How does a small protein grip a surface crowded with carboxylates, broken up by the occasional positive charge and by patches of proline and other nonpolar side chains? That is the problem posed by this site on peptide deformylase from Opitutae. The binder is a helical miniprotein of 67 residues.

Target: MTLEIVHYGEDVLHQKGEAVTRFDGELKTLFENMVDTCIEAEGIGLASQQIGKALMFCVVDLRDVEIDFEYKLDGTSPPLELFNPIGMCNPIVTILDSPKTTYEEGCLSFPGIRGDVDRPDWVRCEYQEIDGTPHIIECNGLLGRCIQHEVDHLNGILFTERMKKKIFKQIQPAVNQLKAKTIIRLSK

Starting binder: MSEEERWYLEAAALHLARLRGGATGAYRRRLIETAARLYLRIAEIQGVPIEEDEGLARVWRELEALQ

Computed backbone of the complex, before any changes:
Amino acid sequence: MTLEIVHYGEDVLHQKGEAVTRFDGELKTLFENMVDTCIEAEGIGLASQQIGKALMFCVVDLRDVEIDFEYKLDGTSPPLELFNPIGMCNPIVTILDSPKTTYEEGCLSFPGIRGDVDRPDWVRCEYQEIDGTPHIIECNGLLGRCIQHEVDHLNGILFTERMKKKIFKQIQPAVNQLKAKTIIRLSK
Amino acid sequence: MSEEERWYLEAAALHLARLRGGATGAYRRRLIETAARLYLRIAEIQGVPIEEDEGLARVWRELEALQ
């Protein structure tokens, strides 16, 4: 079942998520609905704040992308299909010493808005799967960037806050317009 | 069996379990497509046409019926 995606201007997008403490059927249902929503919206990641729930929970799904990145999941590199879509509960990201890379990012909560974001290339992410099993993934490229983007959401941080000031100024009129639309929608 | 074959078998089994668990919508469609690719890859690794191995043929027919 697809869920409604929250747009920029709603307070939940700035809320730090509550820890996931129950790895149960309700969480499994949320995971499946968020994956369905992410696929329908043609996204590669989705945070629970973006569907109106302030949890430390996000999904990442890179099954159909060209792999030009490296990863180790618990010390091995299994096919993406074995662990994507990834349900990430209570993720903790550690930046590894590496150059920053620049990519034009978008966000499902900022429809039609994109801009360059500089992020560290390599990360380590400790997380729990939806059954509570702990995992460690070390990765770079699109996967490492997606994880950083989604975990930022879980900490109430939006990709526009990671932009250089010059880049953000270029999109600021569109961002302001989106927020105004959201506020009008919420007043009705 | 090789580590690669083991990984594909595990991924395929996971996808079937999710389908049998009642996945719906775009997620279900993605699961069916991915499972089909995984079982075709398993058949390649094993060096047998998918329809000639009893176990693979049974799963293949199940996936076709789910479409």
């Amino acid at each position: 079942m697809t869920l409604e995606i929250v747009h920029y201007g709603e307070d939940v997008l700035h809320q730090k998520g509550e820890a996931v403490t129950r790895f149960d059927g309700e969480l499994k249902t949320l995971f499946e609905n968020m994956v369905d929503t992410c696929i329908e919206a043609e996204g590669i990641g989705l945070a629970s704040q973006q569907i109106g729930k302030a949890l430390m929970f996000c999904v990442v799904d890179l099954r159909d992308v060209e792999i030009d990145f490296e990863y180790k999941l618990d010390g091995t590199s299994p096919p993406l299909e074995l662990f994507n879509p990834i349900g990430m509960c209570n993720p903790i990201v550690t930046i590894l010493d590496s150059p920053k890379t620049t990519y034009e990012e978008g966000c499902l909560s900022f429809p039609g808005i994109r801009g360059d974001v500089d992020r560290p290339d390599w990360v380590r992410c400790e997380y729990q799967e939806i059954d509570g099993t702990p995992h460690i993934i070390e990765c770079n490229g699109l996967l490492g960037r997606c994880i950083q983007h989604e975990v930022d959401h879980l900490n109430g941080i939006l990709f526009t806050e990671r932009m250089k000031k010059k880049i953000f100024k270029q999109i600021q009129p569109a961002v302001n317009q989106l927020k105004a639309k959201t506020i009008i929608r919420l007043s009705k | 069996m090789s580590e690669e074959e083991r990984w594909y078998l595990e991924a395929a089994a996971l996808h079937l379990a999710r389908l049998r668990g009642g996945a719906t919508g775009a997620y279900r469609r993605r699961l069916i497509e991915t499972a089909a690719r995984l079982y075709l890859r398993i058949a390649e690794i094993q060096g047998v046409p998918i329809e000639e191995d009893e176990g693979l043929a049974r799963v293949w027919r199940e996936l076709e019926a789910l479409q």

Every structure and every effect on binding described here comes from computation, not experiment. Each candidate makes substitutions in the parent sequence, the best binder design so far, and is compared with it.

## E3Q/G21D

Does binding rise after E3Q/G21D?

Prediction: Yes, it rises. Gly21, in the binder's first helix, only grazes the target's Lys28, whereas Asp21 forms a salt bridge with it, despite lying near the target's like-charged Glu32. Position 3 makes no lasting contact either way, so the bridge is the likelier cause. This candidate becomes the parent sequence.

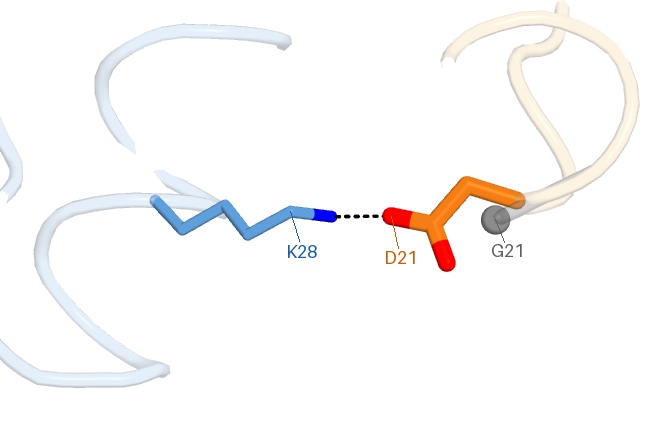
G21D beside Lys28, with the old side chain gray, the new one orange and the target blue. Throughout, dashed lines are the polar contacts of just the one model drawn; the discussion ignores those that don't recur across predictions.

## A36I/Q46R

Is A36I/Q46R expected to increase affinity for the target?

Prediction: Yes, a large increase is expected. Both positions lie in the second helix, and neither holds a steady target contact before or after. The binder's Arg37 gains a hydrogen bond to the backbone of target Arg63, while its Arg29 loses a salt bridge to Glu40. These shifts do not readily explain so large a gain. Both substitutions join the parent sequence.

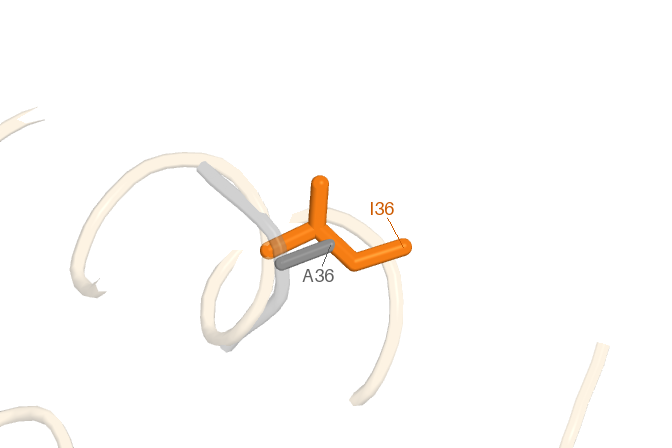
A36I, with no target residue near enough to draw.

## E10D/L38F

With E10D/L38F, is binding tightened or loosened?

Prediction: Much loosened, by the look of it. The binder's Glu10 rests against target Leu82, a contact the shorter aspartate loses. In the second helix, Leu38 lies against target Glu81, and phenylalanine reaches Leu82 as well. The binder's Trp7 slips off Thr76 and Ser77, suggesting disturbed packing along that target loop. The parent sequence stays.

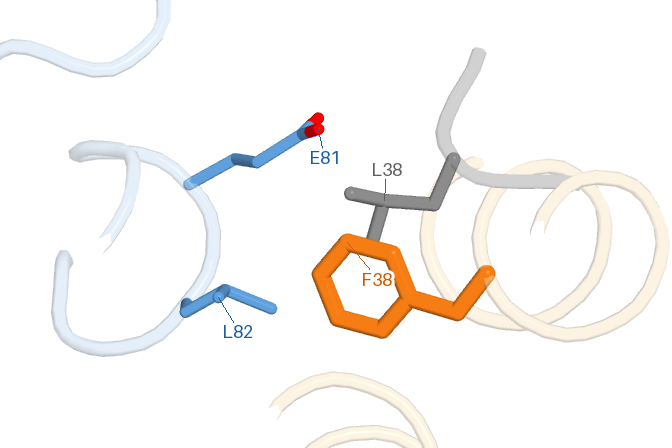
L38F with target Glu81 and Leu82.

## D21E/L38M

Does binding rise after D21E/L38M?

Prediction: No, it falls sharply. Glu21 keeps the salt bridge to target Lys28, and Met38 still meets target Glu81. Farther away, the binder's Arg37 loses its hydrogen bond and Arg30 stops packing against target Asp64. The local contacts leave the drop unexplained, and neither substitution is kept.

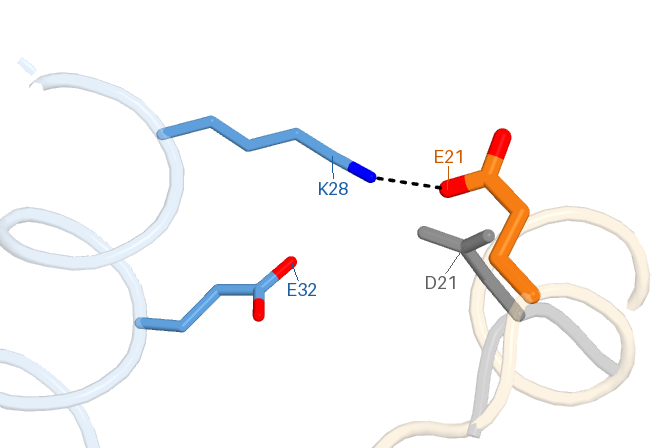
D21E with target Lys28 and Glu32.

## E10Q/L38K

Is E10Q/L38K expected to increase affinity?

Prediction: No; a large decrease is expected, and no reliable bound arrangement emerges. Lysine might seem a natural partner for target Glu81, but the leucine it replaces offers nonpolar packing, which a charged group may supply poorly. Glutamine also removes a charge beside target Leu82, so the cause is uncertain. Both are dropped.

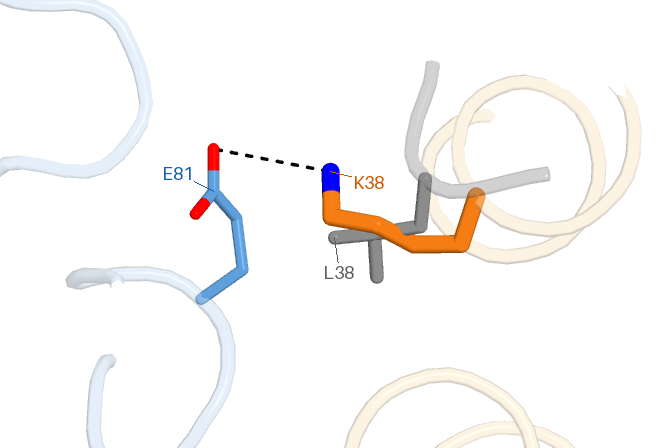
L38K with target Glu81.

## E10M/H15Q

With E10M/H15Q, is binding tightened or loosened?

Prediction: Apparently loosened a great deal. Met10 preserves the contact with target Leu82. His15, in the first helix, hydrogen-bonds to target Arg63 and leans on Glu81; glutamine instead bonds to the Glu81 backbone. The binder's Arg30 and Arg37 also lose links to Asp64 and Arg63, so histidine may help organize this region. The parent sequence stands.

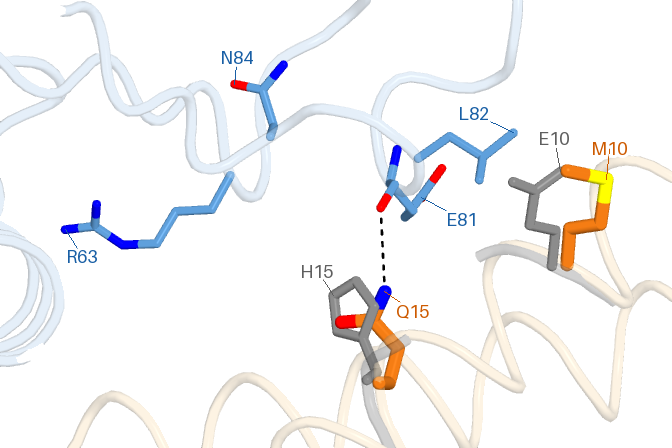
H15Q/E10M with target Arg63, Glu81, Leu82 and Asn84.

## H15I/T24S

Does binding rise after H15I/T24S?

Prediction: No, it drops steeply. Isoleucine has no polar group to replace histidine's hydrogen bond to target Arg63, and it loses Glu81 too. Position 24, in a binder loop, merely brushes the target as either residue, making His15 the more plausible loss. The binder's Asp21 also gives up its salt bridge. Neither change is retained.

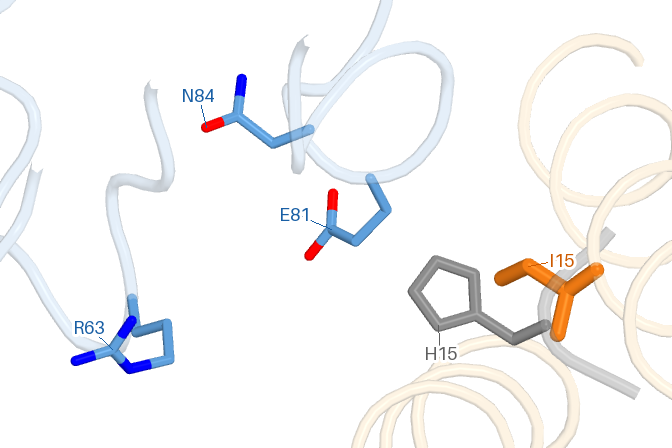
H15I with target Arg63, Glu81 and Asn84.

## R18H/D21M

Is R18H/D21M expected to increase affinity?

Prediction: No; a large decrease is expected. Uncharged methionine cannot reproduce Asp21's salt bridge to target Lys28. Histidine loses Arg18's glancing contacts with target Phe31, Asn84 and Pro85, and the binder's Tyr27 leaves Glu32. The broken charge pair probably contributes. The parent sequence is unchanged.

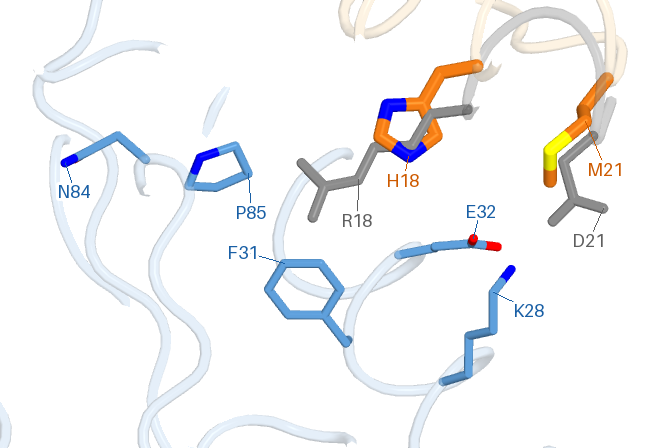
D21M/R18H with target Lys28, Phe31, Glu32, Asn84 and Pro85.

## T34M/L38H

With T34M/L38H, is binding tightened or loosened?

Prediction: Greatly loosened, it seems. Thr34 and Leu38, a helical turn apart, both sit against target Glu81. Met34 moves to Pro85, while His38 touches Glu81 and Leu82. The binder gains salt bridges through Arg29 and Arg37, but its Glu10, Ala11 and His15 each lose a contact, suggesting a displaced first helix. The candidate is set aside.

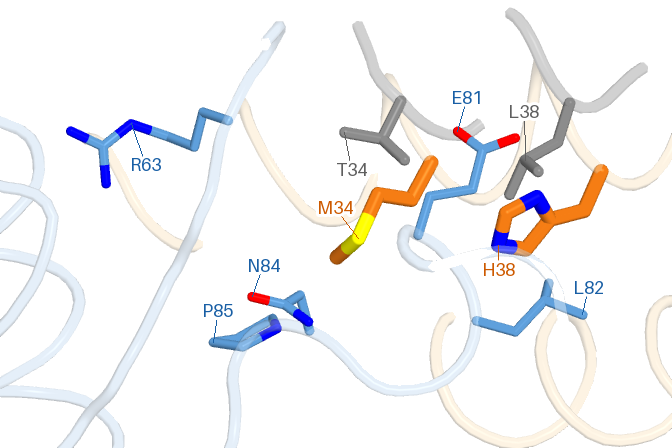
T34M/L38H with target Arg63, Glu81, Leu82 and Pro85.

## E10Q/A26L

Does binding rise after E10Q/A26L?

Prediction: No, it falls a long way. Ala26, early in the second helix, nestles against target Ile39 and Glu40 and bonds through its backbone to Asp36. Leucine keeps these contacts and adds packing on Asp36, but Gln10 hardly reaches target Leu82, and the binder's His15 loses its hydrogen bond. Extra bulk may shift the fit. Neither substitution carries forward.

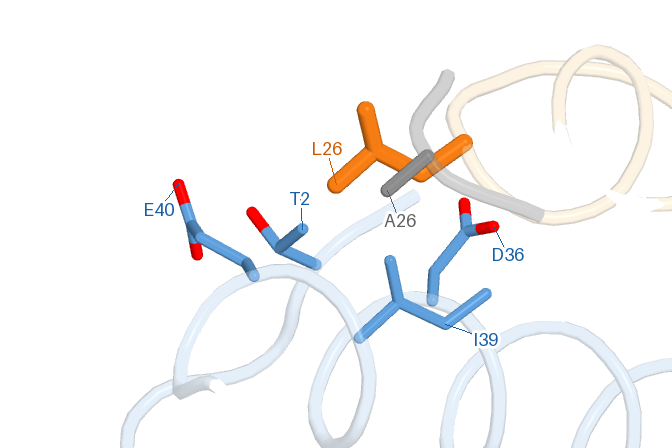
A26L with target Asp36, Ile39 and Glu40.

## A11L/Y27N

Is A11L/Y27N expected to increase affinity?

Prediction: No; a large decrease is expected, with no trustworthy model of the complex. The binder's small Ala11 fits against target Glu81 and Leu82, where leucine may be crowded. Its Tyr27 spreads across target Glu32, Val35 and Asp36, a surface asparagine is probably too small to cover. The parent sequence remains.

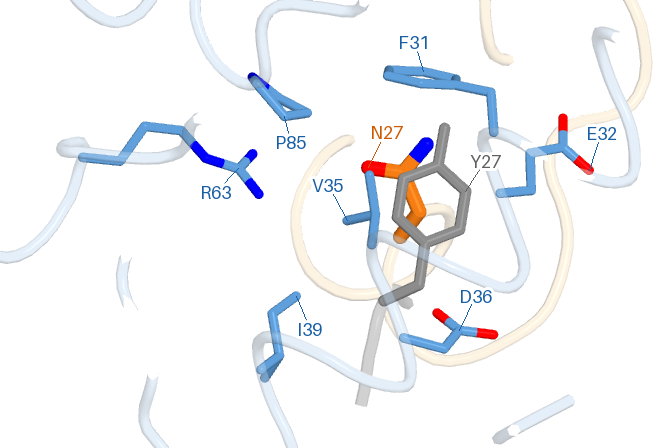
Y27N with target residues including Glu32, Val35 and Asp36.

## T34G/R37I

With T34G/R37I, is binding tightened or loosened?

Prediction: Loosened, and by a lot. Glycine loses threonine's packing against target Glu81 and may also destabilize the helix. Isoleucine cannot make arginine's hydrogen bond to the backbone of target Arg63. Neither new residue keeps a steady contact, and both are discarded.

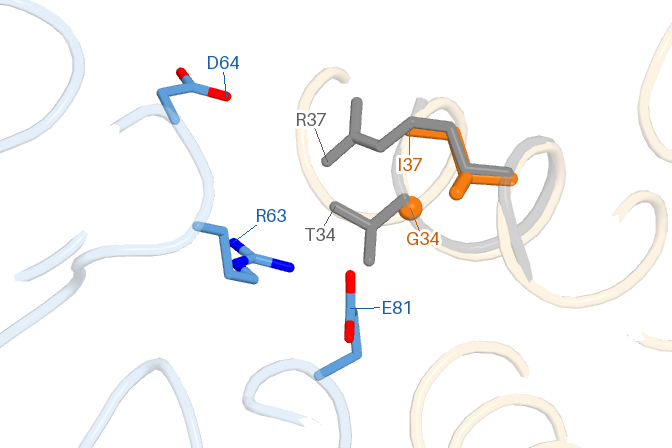
R37I/T34G with target Arg63, Asp64 and Glu81.

## R29I/L31D

Does binding rise after R29I/L31D?

Prediction: No, it stays about flat. In the second helix, Asp31 turns leucine's faint contact with target Arg63 into a salt bridge, while Ile29 abandons arginine's light touch on target Ile39 and Glu40. The effects may cancel, or both may be small. The parent sequence is kept.

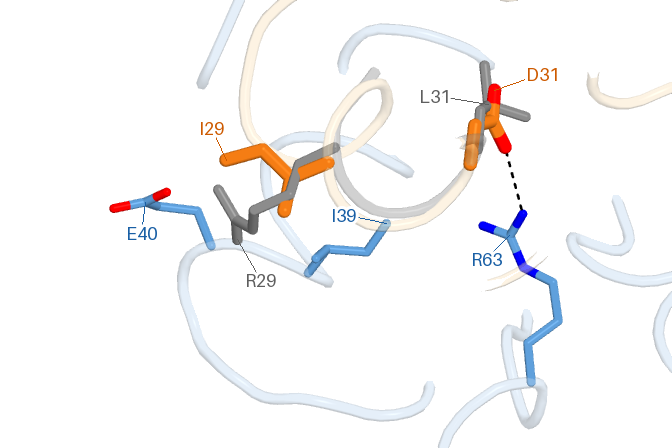
L31D/R29I with target Ile39, Glu40 and Arg63.

## Y8I/A11K

Is Y8I/A11K expected to increase affinity?

Prediction: No; a large decrease is expected, and the binder's placement becomes uncertain. Its Tyr8 lies on target Pro79, a favorable kind of ring pairing that isoleucine cannot copy. Lysine puts a long, charged chain where Ala11 meets target Glu81 and Leu82. Either could be responsible, and neither is adopted.

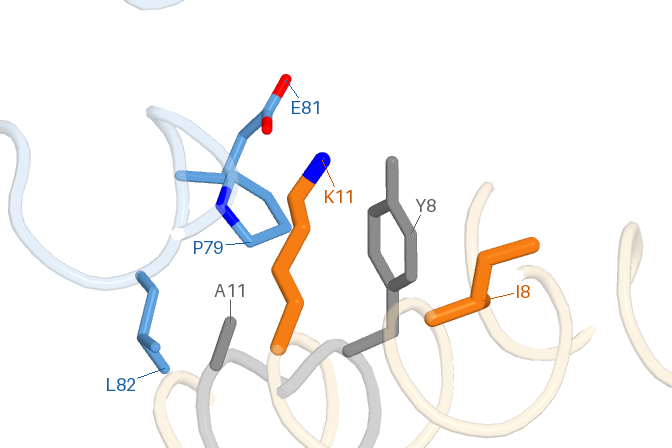
A11K/Y8I with target Pro79, Glu81 and Leu82.

## H15D/Y27R

With H15D/Y27R, is binding tightened or loosened?

Prediction: Much loosened, with no convincing bound structure. Aspartate could pair with target Arg63, but it brings negative charge to where His15 touches Glu81. Arginine matches the charge of target Glu32 and Asp36, yet may fit over Val35 less well than tyrosine's ring. The parent sequence holds.

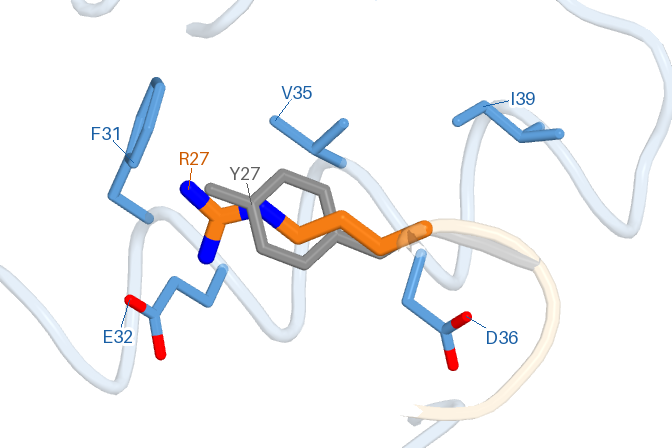
Y27R laid onto the parent's pose, with target residues including Glu32, Val35 and Asp36.

## A26L/R30I

Does binding rise after A26L/R30I?

Prediction: No, it falls heavily, and no dependable pose appears. The binder's Arg30 forms salt bridges with target Asp61 and Asp64 while packing against Ile39 and Arg63. Isoleucine lacks both the charge and the reach, a likely cost, though enlarging the binder's Ala26 may add to it. Both substitutions are left behind.

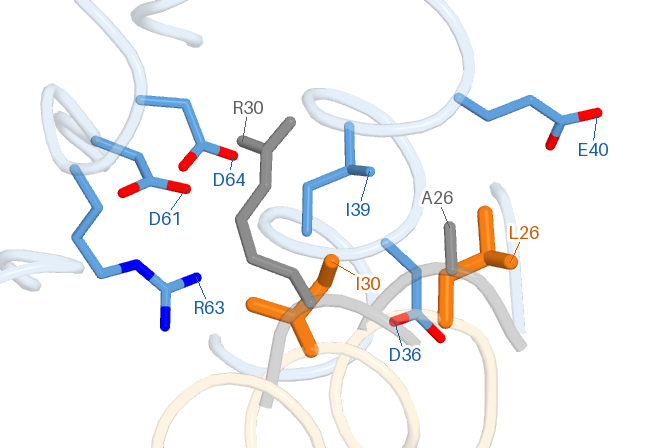
R30I/A26L with target residues including Ile39, Asp61, Arg63 and Asp64.

## Y27W/R29M

Is Y27W/R29M expected to increase affinity?

Prediction: No; a decrease is expected. Tryptophan retains tyrosine's contacts with target Val35 and Asp36, including the backbone hydrogen bond, but exchanges Glu32 for Pro85. Met29 loses arginine's slight contacts, and the binder's Arg30 loses its bridge to Asp64. The larger ring may be an imperfect fit. The parent sequence stays.

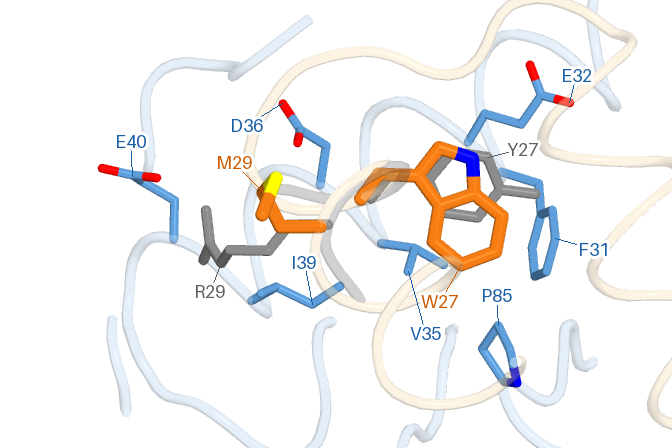
Y27W/R29M with target residues including Glu32, Val35, Asp36 and Pro85.

## W7E/V48E

With W7E/V48E, is binding tightened or loosened?

Prediction: Greatly loosened, with no credible docking. Trp7, in the first helix, covers target Thr76, Ser77, Pro78, Pro79 and Leu82, and glutamate offers no comparable nonpolar face. Val48, in a binder loop, has no steady target contact, so losing tryptophan is the likelier cause. Neither substitution is kept.

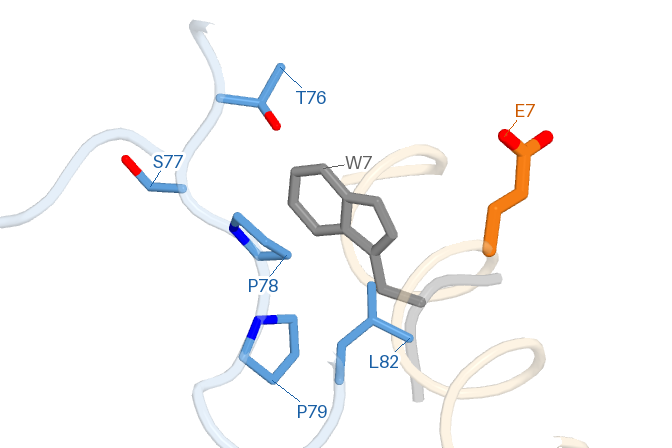
W7E laid onto the parent's pose, with target Thr76, Ser77, Pro78, Pro79 and Leu82.

## What the predictions favor

The best design carries E3Q/G21D/A36I/Q46R. It has a confidently modelled interface and is predicted to bind far better than the starting binder.

Final binder: MSQEERWYLEAAALHLARLRDGATGAYRRRLIETAIRLYLRIAEIRGVPIEEDEGLARVWRELEALQ

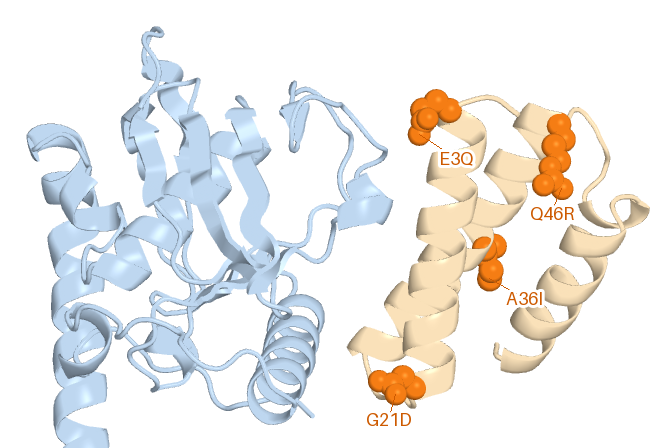
The final complex, with the target pale blue, the binder pale orange and side chains that differ from the start as orange spheres.

Because substitutions come in pairs, preferences at single positions are inferences. On the binder's first helix, the predictions favor aromatic Trp7 and Tyr8 against the target's proline-bearing loop, with Glu10 and a small Ala11 beside target Leu82. His15 links target Arg63 and Glu81, and Asp21 answers target Lys28.

On the second helix, they favor a compact Ala26 and the ring of Tyr27 against the target helix bearing Asp36. Arg30 supplies positive charge to target Asp61 and Asp64, Arg37 donates a hydrogen bond to the Arg63 backbone, and uncharged Thr34 and Leu38 pack on Glu81. Ile36 and Arg46 are favored as a pair, although neither steadily touches the target.

The predictions argue against enlarging the binder's interface alanines, removing its contacting rings, replacing Leu38, or making Arg30 and Arg37 nonpolar. They also discourage trading close packing for a complementary charge: on this acidic surface, shape appears to matter as much as charge pairing.